# Ranking nanobody variants against Crh

The target is the HPr-like protein Crh from Bacillaceae.

Target sequence: MLIKRMKVQLSGGLLARHTALFVREACSFQSDIFLSKDGKCVNGKSIMKVMALAVKKGDEITLLTNGADEHVAARTLEEFLLTKHR

Starting nanobody, numbered sequentially along the chain: QVQLQESGGGLVQAGGSLRLSCTTSGFISGPTLDSWFRQAPGEEREFVGAITSSGDYIDYADSVKGRFTISRDNAKNTFYLQMNSLKTEDTAVYYCAKIVFRGGGSGGDASNYWGQGTQVTVSS

All structures and binding changes described here are computed predictions, not laboratory measurements.

## The binder's CDR3 loop

Is I99T worth making for tighter binding? Likely yes: it is predicted to bind better than the start and becomes the reference, the design the next round builds on. Isoleucine and threonine both rest against the target's C41, so the contacts don't explain the gain. A smaller side chain may simply fit more easily.

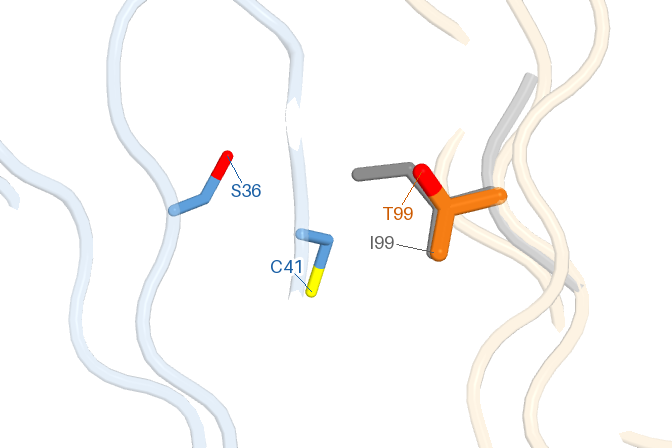
I99T beside the target's S36 and C41, with the old side chain in gray, the new one in orange and target residues in blue. Each close-up shows one of several predicted models, with close polar atoms joined by dashes; the text goes by what most predictions agree on, which may be fewer bonds.

Does S106G/G107R bind less or more avidly than the reference? Far more avidly, the model predicts, and both substitutions carry forward. Positions that only grazed the target now hydrogen-bond through their backbones: G106 to the target's Q30, D32 and K45, and R107 to its D32. The binder's D109 also gains a salt bridge with target K49. Glycine's flexibility may permit this loop shape, though neither substitution is tested alone.

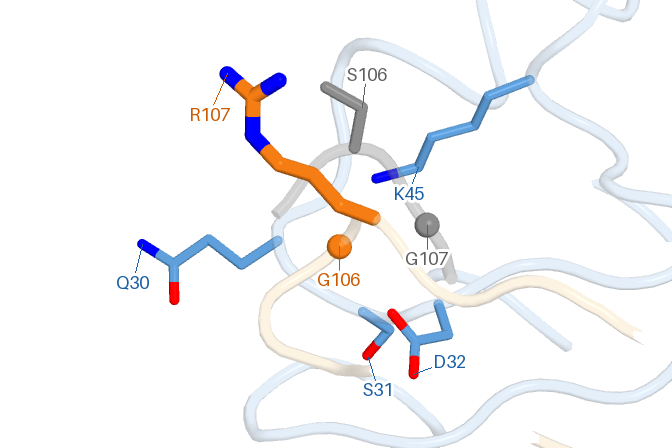
S106G/G107R near the target's Q30, S31, D32 and K45, with the old binder laid onto the new pose.

Does G105S/G106S/R107T improve on the reference? No, predicted binding declines sharply. S106 and T107 lose the backbone hydrogen bonds just gained, and S105 merely brushes target K45. Replacing glycines may keep the loop from settling around target D32.

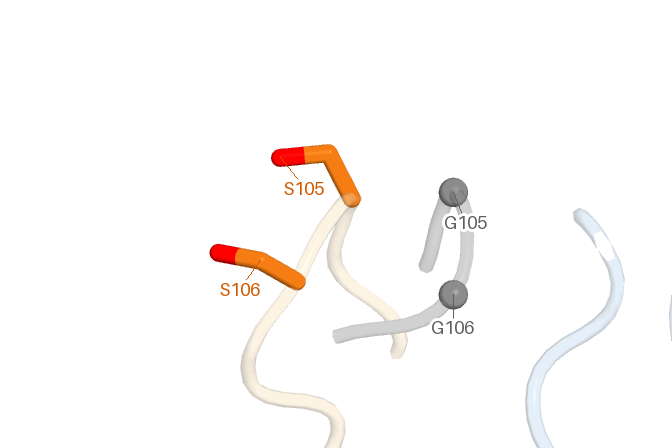
G105S and G106S, with the old binder laid onto the new pose and no target residue close enough to draw.

Would R107K/D109G bind more weakly or more strongly? More weakly, by prediction. K107 keeps the backbone hydrogen bond to target D32, but G109 has no charge to pair with target K49. The cost could come from either substitution.

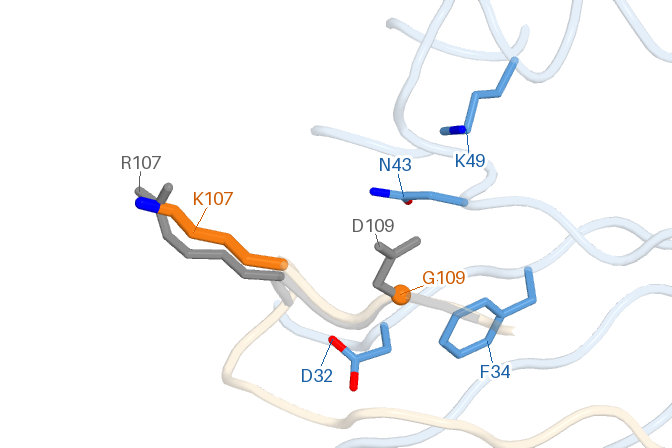
R107K/D109G with the target's D32, F34, N43 and K49.

## Along the target's strands

What does R107Y/N112S do to binding? It greatly reduces it in the model. The binder's N112 lies against the target's K40 and C41 and hydrogen-bonds to the C41 backbone, whereas the shorter serine bonds to target G39 instead. Y107 keeps its backbone bond to target D32, but the salt bridge to target K49 disappears.

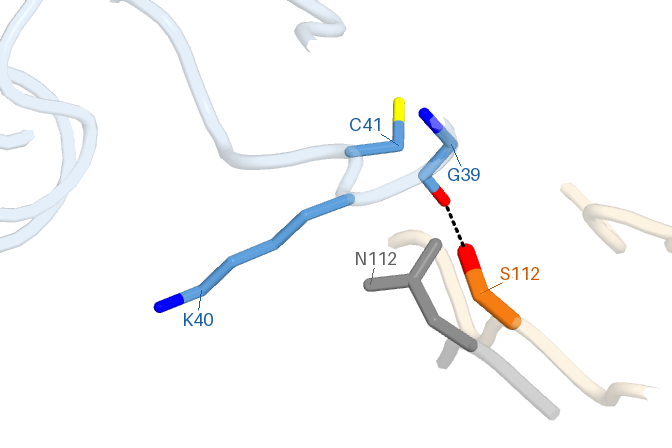
N112S beside the target's G39, K40 and C41.

Does G103K/N112T gain or lose affinity? It is predicted to lose a great deal. K103 hardly engages target D32, much like the glycine it replaces, while T112 repeats serine's switch from target C41 to G39. The two rounds together suggest that asparagine's amide has the reach this strand needs.

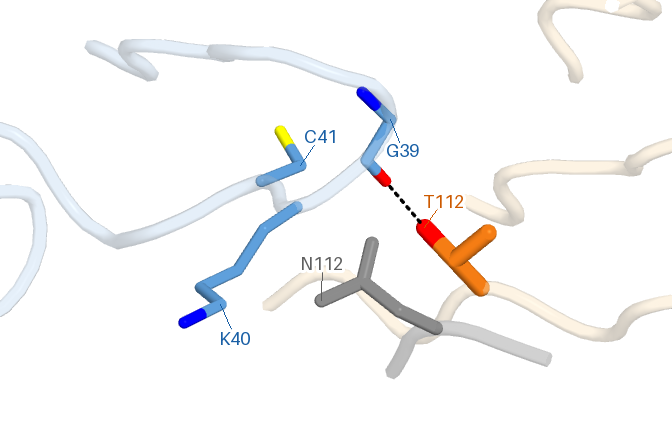
N112T beside the target's G39, K40 and C41.

Is T99V/G103F/D109E worth synthesizing? Likely yes: predicted binding improves, and this becomes the reference. Where glycine offered almost nothing, F103 spreads its ring across the target's M1, D32, F34, L64 and N66. V99 stays against target C41, and E109 gives up the salt bridge to target K49. Covering that partly hydrophobic patch plausibly helps, but the three substitutions share the result.

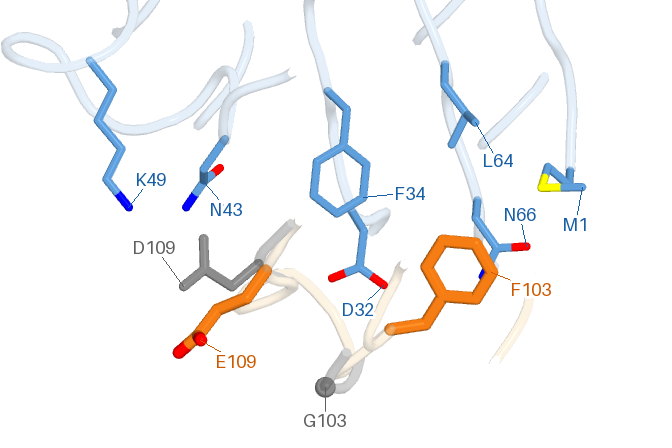
G103F and D109E among the target's M1, D32, F34, K49, L64 and N66.

Does V99Y/R102T bind less or more avidly? Far less avidly, by prediction. Y99 adds a hydrogen bond to the backbone of target G39, but the binder's N112 loses its packing against target K40 and C41, and its W114 leaves target D38. T102 only skims target F34. The large ring may crowd its neighbours out of place.

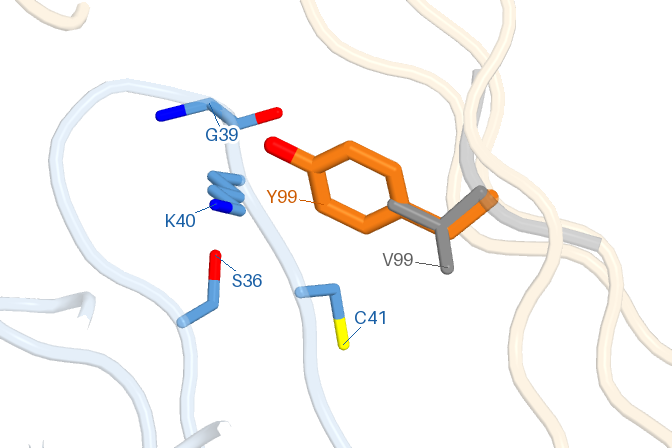
V99Y with the target's S36, G39, K40 and C41.

## The middle of CDR3 and its surroundings

Does F103L/G104K improve binding? No, it is predicted to be on a par, so the reference stays. Leucine covers most of the same patch, missing target L64, and K104 retains the backbone hydrogen bond to target D32. Position 103 seems able to use a hydrophobic side chain that isn't aromatic.

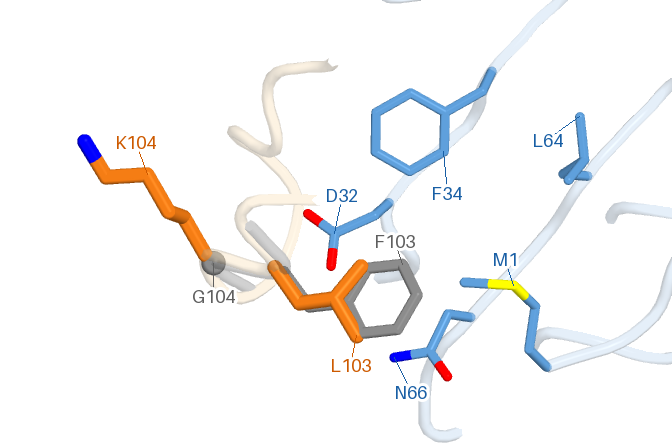
F103L/G104K with the target's M1, D32, F34, L64 and N66.

Would T52S/G104Y/N112P be weaker or stronger than the reference? Weaker, the model suggests. S52 and Y104 keep their predecessors' contacts, but proline cannot donate a hydrogen bond to target C41 and only grazes target G39. Farther away, the binder's D59 and Y60 let go of target R5.

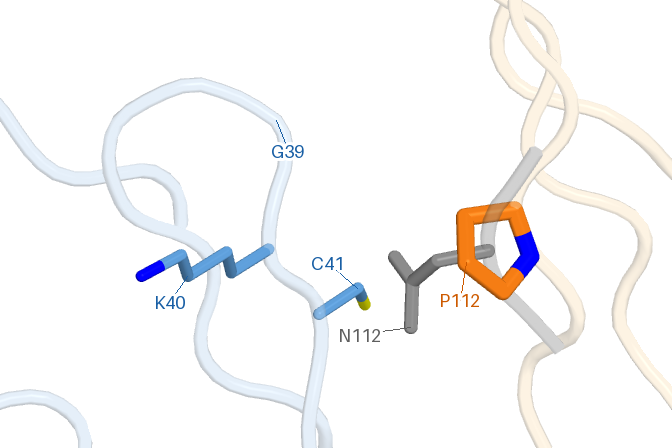
N112P beside the target's G39, K40 and C41.

What is the consequence of T52G/F103G/G106S? Predicted binding is much reduced. G103 vacates the patch around target F34, and S106 trades backbone bonds with target Q30 and D32 for one with target N43. Position 52 remains marginal, while the links to target R5 break again. Any of these losses could contribute.

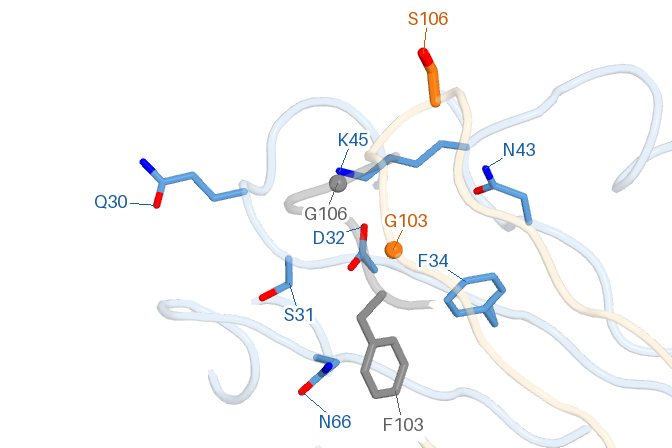
F103G and G106S near the target's Q30, D32, F34, N43 and N66.

Does G104V/R107N/G108R gain or lose affinity? Its computed affinity falls steeply. R108 forms a salt bridge with target D32, but all three positions lose their backbone hydrogen bonds to that residue, and the binder's F103 lifts off target M1, D32 and F34. The new charge pair appears a poor exchange for a closely fitted loop.

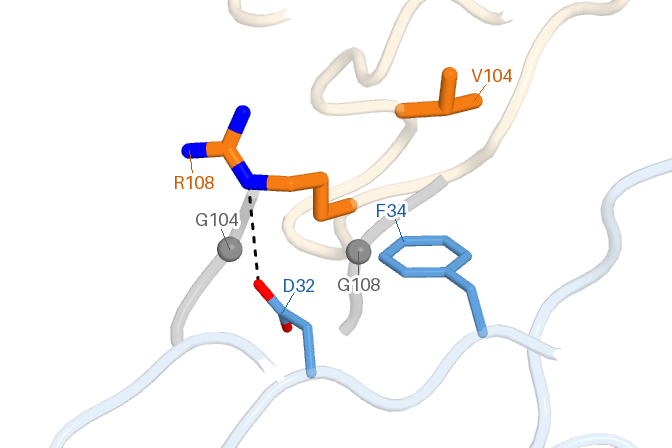
G104V and G108R with the target's D32 and F34.

Is G106W/N112M worth making? No, it is expected to bind far worse. Neither new residue holds a lasting contact with the target, the nanobody shifts position, and its R107 and G108 release target D32. Tryptophan is probably too bulky for the turn, and methionine lacks asparagine's hydrogen-bonding amide.

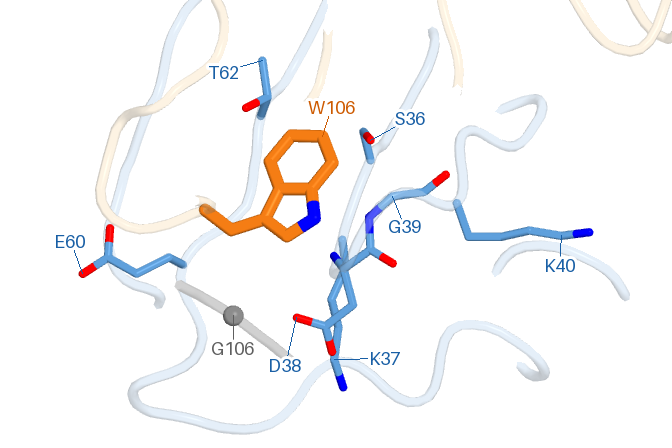
G106W with target residues S36 through K40, E60 and T62, the old binder laid onto the new pose.

## Around the target's F34 and C41

Does G104N/G106T/A110Y bind less or more avidly? Much less avidly, according to the model. Y110 keeps alanine's contacts with target F34 and C41, reaches target V42 and N43, and hydrogen-bonds to the C41 backbone. N104 still bonds to target D32, but T106 loses the backbone pairing with target Q30, and the binder's Y60 and N112 lose contact with target R5 and K40, respectively. Extra contacts in one place may come at the expense of the overall fit.

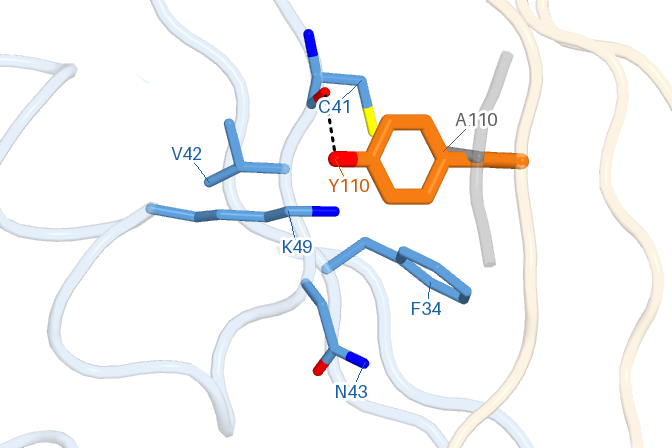
A110Y with the target's F34, C41, V42, N43 and K49.

Does V99F improve on the reference? No, predicted binding declines. The ring reaches target G39 as well as C41, but the binder's N112 parts from target K40 and its W114 from target D38. This lone substitution echoes the round with Y99 and supports the idea that space here is limited.

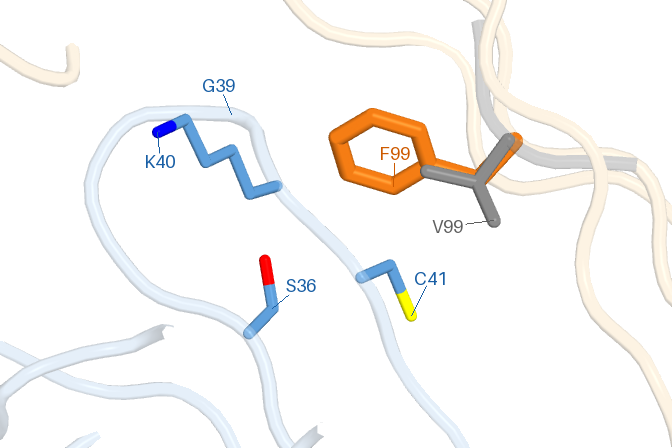
V99F with the target's S36, G39, K40 and C41.

Would D59W/F101V bind more weakly or more strongly? Far more weakly, by prediction. The model cannot place this variant reliably, so its contacts are unknown. In the reference, the binder's D59 pairs with target R5 and its F101 nestles against target F34, C41 and L64. Losing the charge, the ring or both could be responsible.

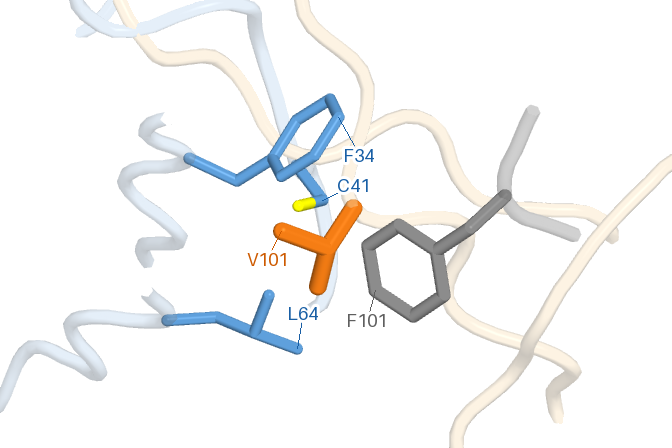
F101V near the target's F34, C41 and L64, with the variant laid onto the reference's pose.

What does F101V/G106R/N112D mean for binding? A large predicted reduction, again without a trustworthy bound arrangement. The substitutions remove the ring against target F34, the glycine beside target Q30 and the amide bonded to target C41. Their separate effects can't be told apart.

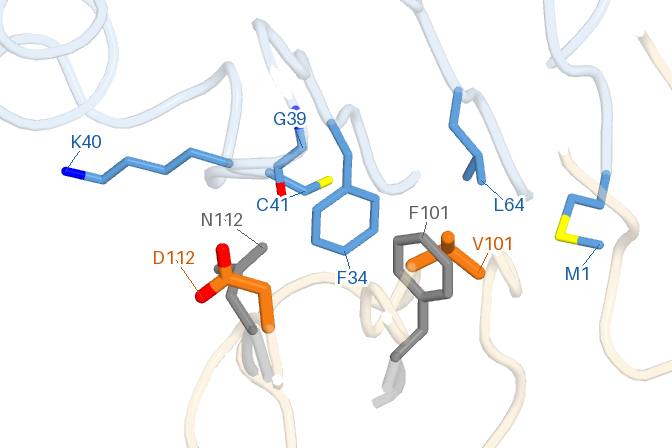
F101V and N112D near the target's F34, K40, C41 and L64, with the variant laid onto the reference's pose.

## The whole interface

The top-ranked design comes from the T99V/G103F/D109E round. It differs from the start by I99V/G103F/S106G/G107R/D109E and is predicted to bind far better, with a confidently modelled interface.

Final sequence: QVQLQESGGGLVQAGGSLRLSCTTSGFISGPTLDSWFRQAPGEEREFVGAITSSGDYIDYADSVKGRFTISRDNAKNTFYLQMNSLKTEDTAVYYCAKVVFRFGGGRGEASNYWGQGTQVTVSS

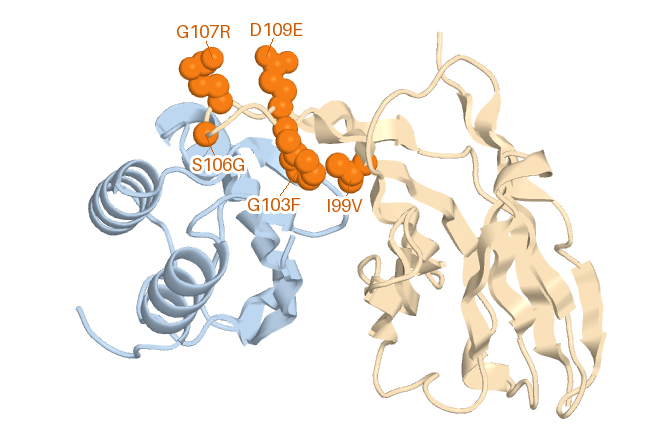
The final complex, with the target in pale blue, the binder in pale orange and side chains that differ from the start as orange spheres.

The predictions favor a CDR3 that covers the patch around target F34 with hydrophobic side chains: phenylalanine at binder position 101, and phenylalanine or perhaps leucine at 103. They also favor a flexible loop whose backbone hydrogen-bonds to target Q30 and D32, best represented by the binder's G106, R107 and G108. Beside target C41, they favor a compact valine or threonine at 99, along with A110 and N112. The binder's D59 and Y60 hold target R5, while its F37 and W114 cover target D38 and G39.

The changes to avoid are aromatic rings at 99 and replacements of F101, G106 or N112, since every variant carrying one ranks lower. Most of those rounds combine substitutions, so the individual preferences remain inferences. Across the series, the predictions disfavor added bulk or charge that displaces the loop's backbone hydrogen bonds or its neighbours' packing.